# Designing a nanobody against a carboxypeptidase regulatory-like domain

The target is a carboxypeptidase regulatory-like domain-containing protein from the archaeal family Natrialbaceae, or possibly one domain of that protein. The site considered here comprises several β-strands, neighboring loops and part of the C-terminal tail.

Target sequence: MQIERSLVLEISRHEVPVGRPITVRVRDKGNNPIEGALVEAGSKRKQTDGRGRCEIAFRSPGFWKLVATKSPTERVRYRSASTLVRAIPRSTTDRRPRRVGPPTR

Starting nanobody: QVQLQESGGGLVQPGGSLRLSCAASGFTFSDYHMYWVRQAPGEGREWVSVIQENDGRTYYADSVKGRFTIARDNVKNTLYLLMDSLKSDDTAVYYCAAEKADSPHPWGDLHWGQGTQVTVSS

Predicted structure:
């Protein structure tokens, strides 16, 4: 029987210029850092360090979803978390969002 | 079963205001990220605004920032879009959408309403 721990995903900026990294922190609800959590945004993948942190930068403007997960152990299962970040264009000619927002079906 | 029903659309003059509502049922509303998306005639869908489950943080498309306000009421299970200073370019069908916040897959689990028409015309 596994214990469930919920991940909490925190970011240093919610709107960030393309190319400027943000700090991502993954913790549990008790404010304990979660090492080795996988943070994904599109094709980018980063793992958190011993302080529960990693850095991510975006190469394209648009609306990005960050998802934090962690592989279960025999004793613990991790409930994933997500948050949204807006990458701001570096110039006005690069304003068109990439396909990282909701699918347009 | 997730159900989303938009209302509050209509015909309005440029510079006017509308409030859209999205009534939600069949799920724990407070566990979901909520979205407004619009589709103008002959165009693809464009995201408009987002309100996150976890901290209630909001995001807006540049085209509506400063004019539109997204809000949610977790007691009434209702999402709102307050639309001010409307322009002809805002004419579209407006959809609400919901995604469970603990989903491990980006955009794979969106649920959509039927849409409500907003027409901005003199």
């Amino acid at each position: 029987m596994q214990i469930e721990r919920s991940l909490v995903l925190e970011i240093s900026r919610h709107e960030v210029p393309v190319g400027r990294p943000i700090t991502v922190r993954v913790r549990d609800k008790g404010n304990n850092p979660i090492e080795g959590a996988l943070v994904e945004a599109g094709s980018k993948r980063k793992q958190t360090d011993g302080r529960g942190r990693c850095e991510i930068a975006f190469r394209s403007p648009g609306f990005w979803k960050l998802v934090a997960t962690k592989s279960p152990t025999e004793r613990v299962r991790y409930r994933s978390a997500s948050t949204l970040v807006r990458a701001i264009p570096r110039s006005t000619t690069d304003r068109r969002p990439r396909r990282v927002g909701p699918p347009t079906r | 079963q997730v159900q989303l029903q938009e209302s509050g659309g209509g015909l309005v003059q440029p510079g006017g205001s509308l409030r859209l509502s999205c009534a939600a049922s069949g799920f724990t509303f407070s566990d979901y990220h909520m979205y407004w998306v619009r589709q103008a005639p002959g165009e693809g869908r464009e995201w408009v605004s987002v309100i996150q489950e976890n901290d209630g943080r909001t995001y807006y498309a540049d085209s509506v920032k400063g004019r539109f306000t997204i809000a949610r009421d977790n007691v009434k299970n209702t999402l709102y879009l307050l639309m001010d200073s409307l322009k002809s370019d805002d004419t579209a069908v407006y959809y609400c959408a919901a995604e469970k916040a603990d989903s491990p897959h980006p955009w794979g689990d969106l649920h959509w309403g039927q849409g409500t028409q907003v027409t901005v015309s003199s």

Residues are numbered sequentially along each chain, rather than by an antibody scheme. All structures and binding outcomes here are computer predictions, not measurements. Each mutant is made from, and compared with, the working design, meaning the best so far. Initially this is the starting nanobody, which has no reliable placement on the target.

1. Q52M+A101P+P106S changes one residue in the binder's CDR2 loop and two in CDR3, none with established contacts. Predicted affinity decreases relative to the working design. The mutant also lacks a reliable placement, so contacts cannot explain the decline.

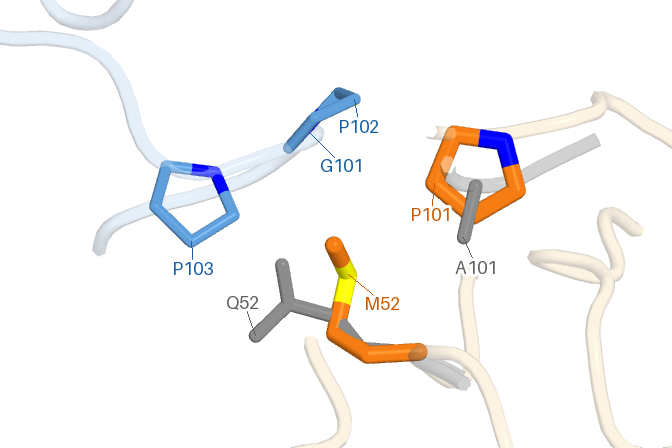
Q52M and A101P near target Gly101, Pro102 and Pro103, with the old binder overlaid on the new pose, old side chains gray, new ones orange and target residues blue. Each close-up shows one of several predicted models, with close polar atoms joined by dashes; the discussion ignores those that don't recur across predictions.

2. E99D+S103E alters two CDR3 residues whose partners are likewise unknown. With these substitutions, predicted binding goes up, and the mutant becomes the working design. A defined complex emerges: Asp99 forms a salt bridge with target Lys65, while Glu103 grazes target Lys65 and Val67. The bridge is a plausible cause, although this mutant does not separate the two changes.

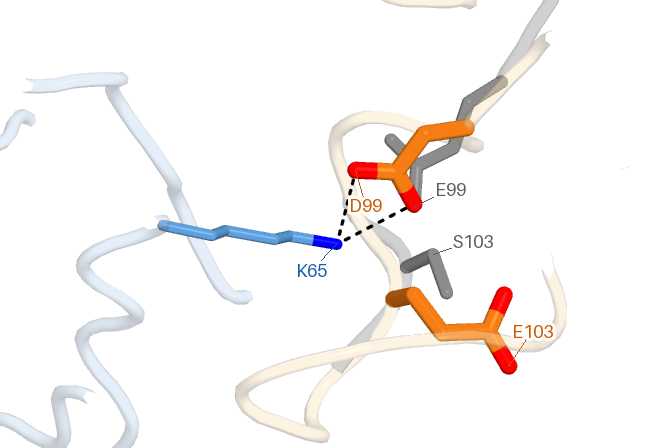
E99D+S103E beside target Lys65.

3. D99N replaces the aspartate paired with target Lys65 by its neutral amide. The modelled interaction loses much of its strength, and the binder's position becomes uncertain. Because asparagine is nearly the same size, the missing charge is the likely reason.

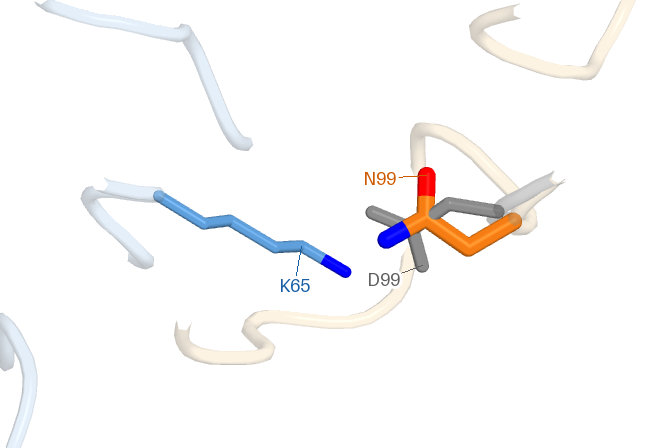
D99N beside target Lys65, overlaid on the earlier pose.

4. D99S exchanges the same salt-bridging carboxylate for a small hydroxyl group. After this substitution, predicted affinity is lower, with no dependable complex. The ability to hydrogen-bond apparently cannot replace an opposite charge beside target Lys65.

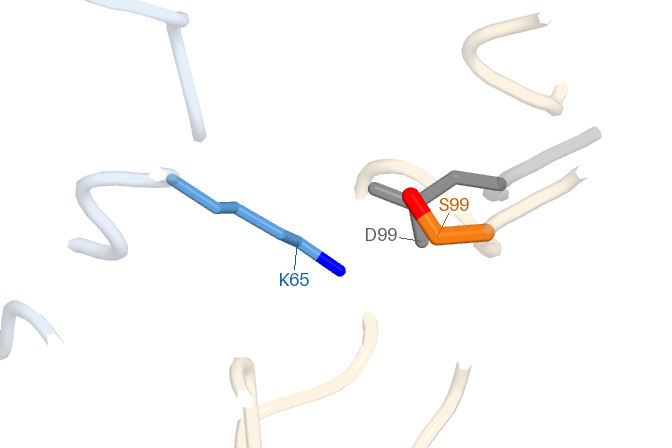
D99S beside target Lys65.

5. H33L replaces a CDR1 histidine that hydrogen-bonds to target Ser82 and rests against target Leu84. The substitution merits attention because it severely impairs predicted binding. No clear binding mode remains. Leucine is hydrophobic, like its prospective neighbor, but its inability to make the hydrogen bond probably matters more.

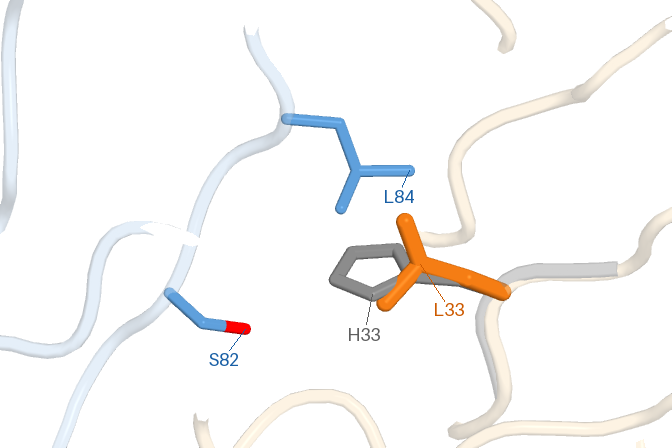
H33L near target Ser82 and Leu84, overlaid on the earlier pose.

6. D99F puts an aromatic ring in place of the carboxylate facing target Lys65. Computed affinity turns out far lower, and the binder cannot be placed reliably. Loss of charge again offers an explanation, perhaps compounded by bulk.

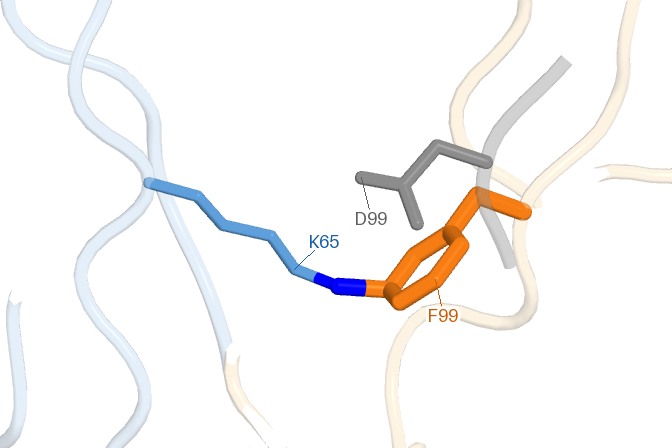
D99F beside target Lys65.

7. Y59P+E103R changes CDR2 and CDR3. Tyr59 lies against target His14, Glu15, Phe63, Leu84 and Arg86, hydrogen-bonding to His14 and the Leu84 backbone; Glu103 brushes target Lys65 and Val67. Predicted affinity decreases sharply, leaving no defined complex. Removing a well-connected ring, constraining the backbone with proline and placing arginine near a lysine could each contribute.

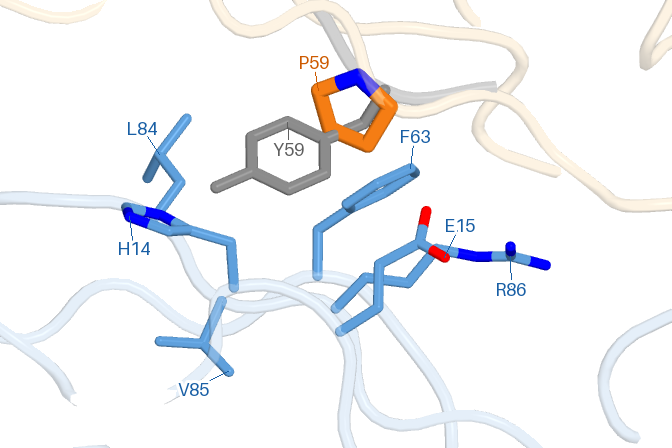
Y59P among target His14, Glu15, Phe63, Leu84, Val85 and Arg86, overlaid on the earlier pose.

8. H33M substitutes a flexible side chain for the histidine contacting target Ser82 and Leu84. With this change, predicted binding goes down steeply and the placement becomes unreliable. Methionine, like leucine, offers neither a ring nor a side-chain hydrogen-bond donor, suggesting that hydrophobicity alone is insufficient here.

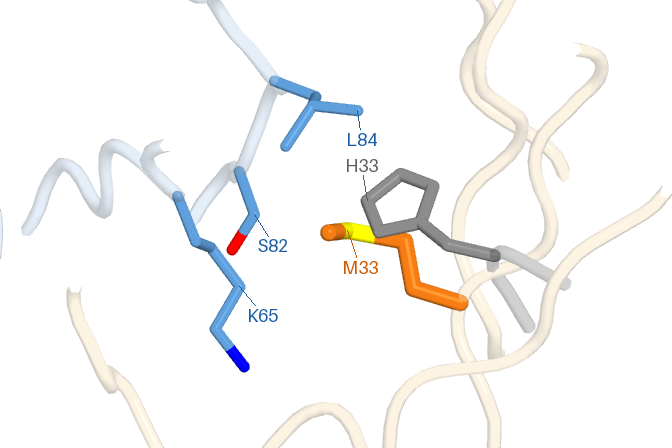
H33M near target Lys65, Ser82 and Leu84.

9. R57L+K100T removes two positive charges. Arg57 packs against and hydrogen-bonds to target His14, whereas Lys100 only skims target Lys65. The modelled interaction loses strength, and no trustworthy arrangement is found. Losing the His14 bond is a reasonable explanation, but neither substitution is tested alone.

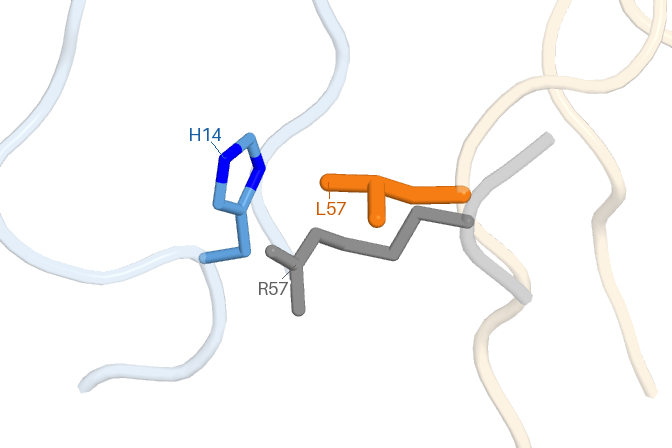
R57L beside target His14.

10. D99F+P106E replaces both the salt-bridging aspartate and a proline lightly touching target Glu40, Gly42, Lys65 and Val67. Afterward, expected affinity is much lower, with no settled pose. D99F alone behaves similarly, so an acid at position 106 apparently cannot rescue it.

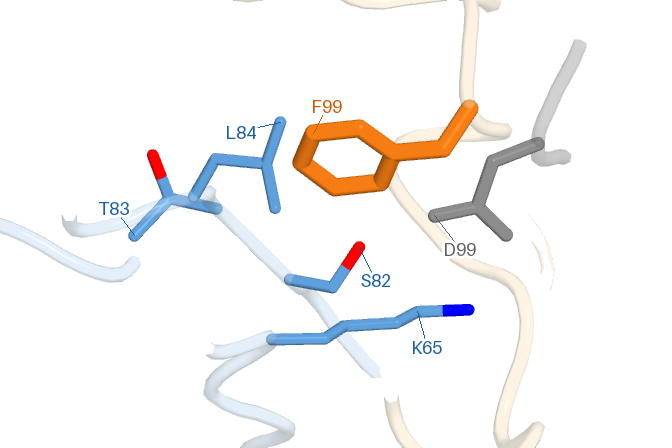
D99F near target Lys65, Ser82, Thr83 and Leu84.

11. E103S restores the original serine where glutamate grazes target Lys65 and Val67. The reversion is instructive because it improves predicted binding, and it is carried forward. Ser103 lightly touches target Val67 and Ser80. Binder Pro106 now packs against target Val67, binder Trp107 trades target Trp64 for Gly101, and the binder's Tyr60 backbone loses a hydrogen bond to target Arg86. The smaller residue may let CDR3 settle better. Only E99D now distinguishes the working design from the start, which isolates its benefit.

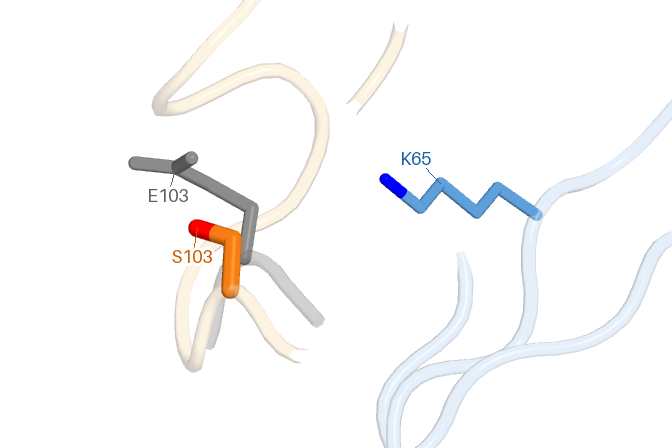
E103S near target Lys65.

12. H33W+D99N+G108E changes the histidine bonded to target Ser82, the aspartate paired with target Lys65 and a glycine with no persistent contact. Predicted affinity turns out far lower, and the complex is no longer well defined. D99N could account for this, given its effect alone, so little can be inferred about the other two substitutions.

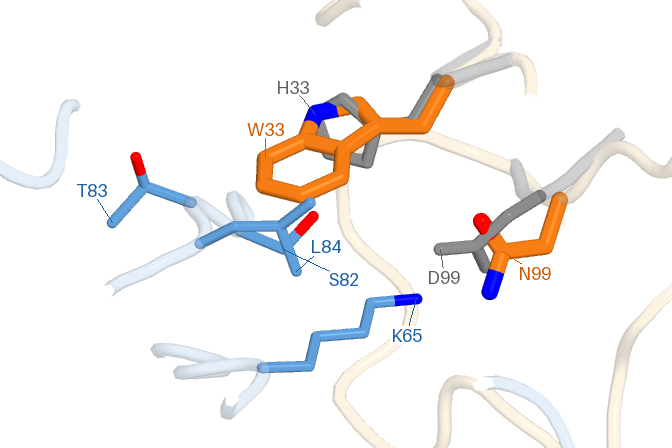
H33W and D99N near target Lys65, Ser82, Thr83 and Leu84, overlaid on the earlier pose.

13. H33W+E53D+G108E again replaces the histidine bonded to target Ser82, along with two residues lacking steady contacts. Predicted affinity increases greatly, and this becomes the working design. Trp33 keeps the hydrogen bond and spreads across target Lys65, Ser82, Thr83 and Leu84. Asp53 just reaches target Ser82, and Glu108 has no regular partner. The binder shifts: its Tyr35 moves from target Leu84 to Phe63, its Arg45 leaves target Thr104 for packing and a backbone hydrogen bond with Val100, and its Trp47 loses target Pro102. Tryptophan plausibly helps by combining a donor with a broad ring, although the gain belongs to the three substitutions together.

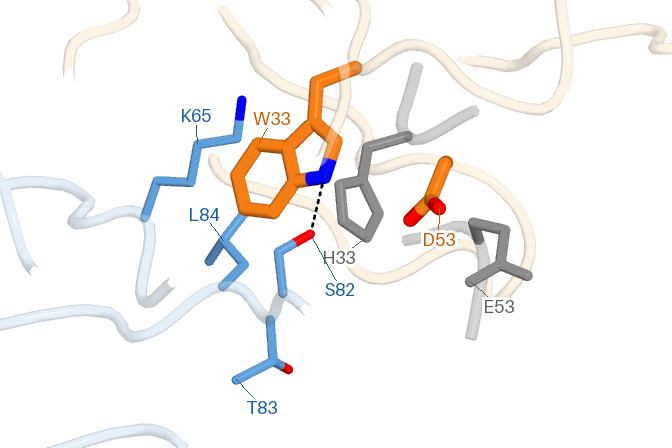
H33W and E53D near target Lys65, Ser82, Thr83 and Leu84.

14. H105Y+E108P replaces a histidine that contacts target Gly42 and hydrogen-bonds to its backbone, plus a glutamate without steady contacts. The modelled interaction keeps about the same strength, so the working design stands. Tyr105 covers target Gly42 and Ser43 and bonds to the Ser43 backbone, while Pro108 finds no lasting partner. One hydrogen bond seems to substitute for another.

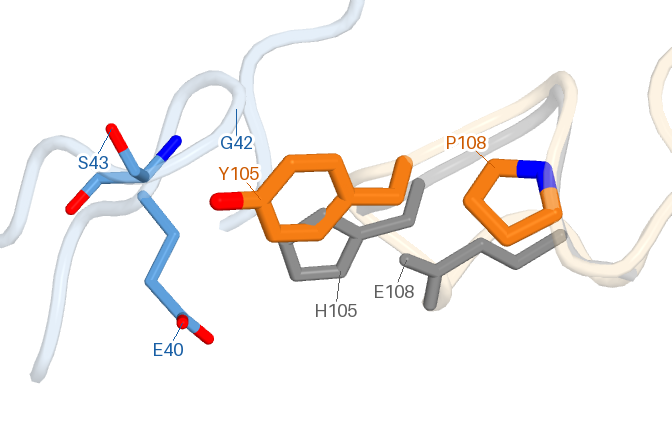
H105Y+E108P with target Glu40, Gly42 and Ser43.

15. T58V exchanges a hydroxyl for a methyl group on a residue that brushes target Leu84. Afterward, predicted affinity is about the same, and the substitution is not kept. Valine makes the same marginal contact, suggesting that the hydroxyl contributes little.

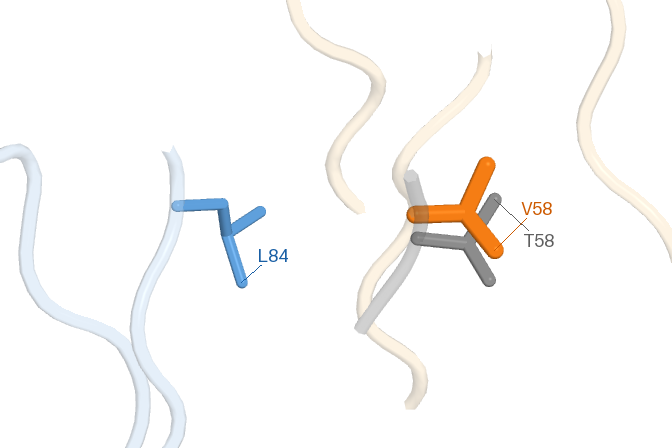
T58V beside target Leu84.

16. V50I+D102R+S103Y enlarges three residues. Val50 sits against target Phe63 and Leu84, Asp102 skims target Val67 and Ser80, and the Ser103 backbone hydrogen-bonds to target Lys65. The combination impairs predicted binding, although all three positions keep those contacts. Elsewhere, binder Tyr35 loses target Phe63 and binder Arg45 loses its bond to target Val100. Binder Tyr59 gives up target Arg86 but gains hydrogen bonds to His14 and the Leu84 backbone. Added bulk may disturb the wider fit.

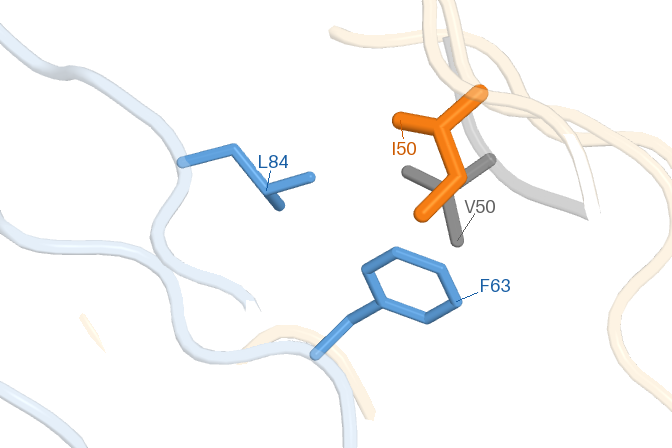
V50I beside target Phe63 and Leu84.

17. W107Q replaces the CDR3 tryptophan lying against Gly101 and Pro102 in the target's tail. Computed affinity turns out far lower. Gln107 makes no stable contact, and binder Tyr35 separates from target Phe63. Glycine and proline offer good surfaces for an aromatic ring, which a smaller, polar glutamine probably cannot cover.

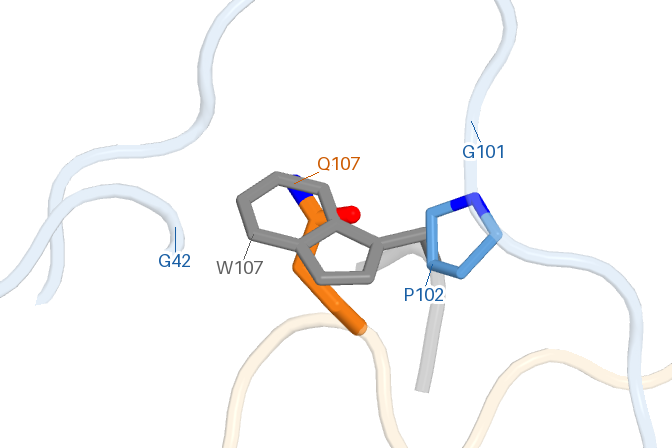
W107Q with target Gly42, Gly101 and Pro102, the old binder overlaid on the new pose.

18. Q52M+S103T changes a glutamine that hydrogen-bonds to the target's Leu84 backbone and a serine whose own backbone bonds to target Lys65. Predicted affinity decreases greatly. Thr103 keeps its bond, but Met52 merely rests against target Thr83. The binder shifts, its Tyr59 gaining a bond to target His14 while its Tyr35 and Arg45 lose target Phe63 and Val100, respectively. The missing glutamine bond is the likelier cause, though threonine's branching may contribute.

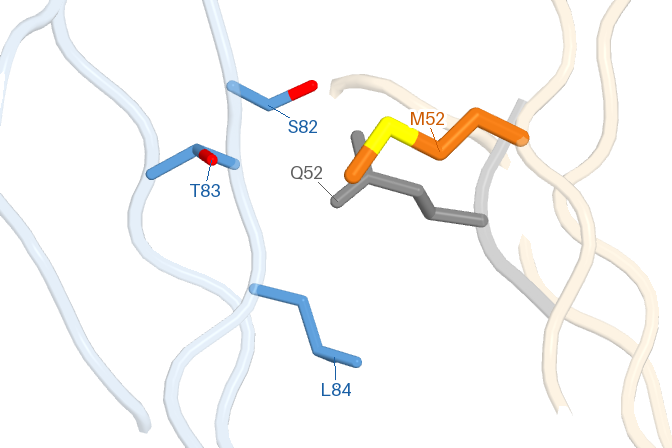
Q52M near target Ser82, Thr83 and Leu84.

19. R57H+P104L replaces the arginine bonded to target His14 and a proline that packs against target Glu40 and Val67 and shares a backbone hydrogen bond with Gly42. With both changes, predicted binding goes down sharply. His57 only grazes target His14 and Thr83. Leu104 retains the packing but loses the bond, and neighboring binder His105 also loses target Gly42. Histidine may lack the necessary reach, and leucine may fail to hold the loop's shape.

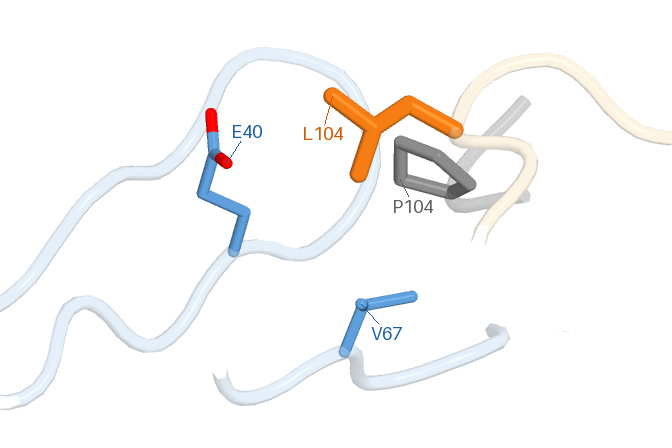
P104L beside target Glu40 and Val67.

The best design overall is mutant 13, which carries H33W+E53D+E99D+G108E relative to the start. It has a confidently modelled interface and far better predicted binding than the starting nanobody.

Final sequence: QVQLQESGGGLVQPGGSLRLSCAASGFTFSDYWMYWVRQAPGEGREWVSVIQDNDGRTYYADSVKGRFTIARDNVKNTLYLLMDSLKSDDTAVYYCAADKADSPHPWEDLHWGQGTQVTVSS

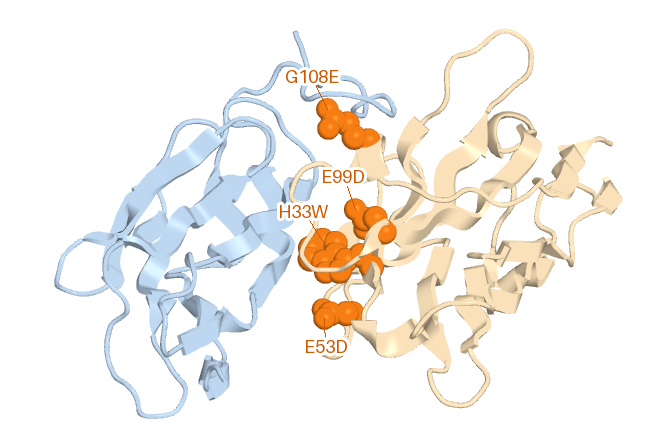
The final complex, with the target pale blue, the binder pale orange and side chains that differ from the start as orange spheres.

The predictions favor a binder that meets target Lys65 with a short acidic side chain at position 99, supported by hydrogen bonds from the CDR3 backbone. Along target Ser82 to Leu84, they favor packing combined with hydrogen bonding: a ring bearing a donor at binder position 33, tryptophan in the best design, and glutamine at 52. Binder Tyr35, Trp47, Val50 and Tyr59 cover the hydrophobic patch formed by target Phe63 and Leu84.

Around this center, the preferred binder has a large aromatic residue at 107 against the target's tail, where framework Val37, Arg45, Trp47 and Trp112 surround target Val100. It also keeps a long hydrogen-bond donor at 57 and proline at 104, although the evidence for these, as for 52 and 59, comes from combined substitutions. Binder positions 58, 105 and 108 appear more tolerant. The predictions argue against neutralizing or lengthening binder Asp99, putting leucine or methionine at 33, removing the ring at 107, or trading the central hydrogen bonds for hydrophobic contact alone.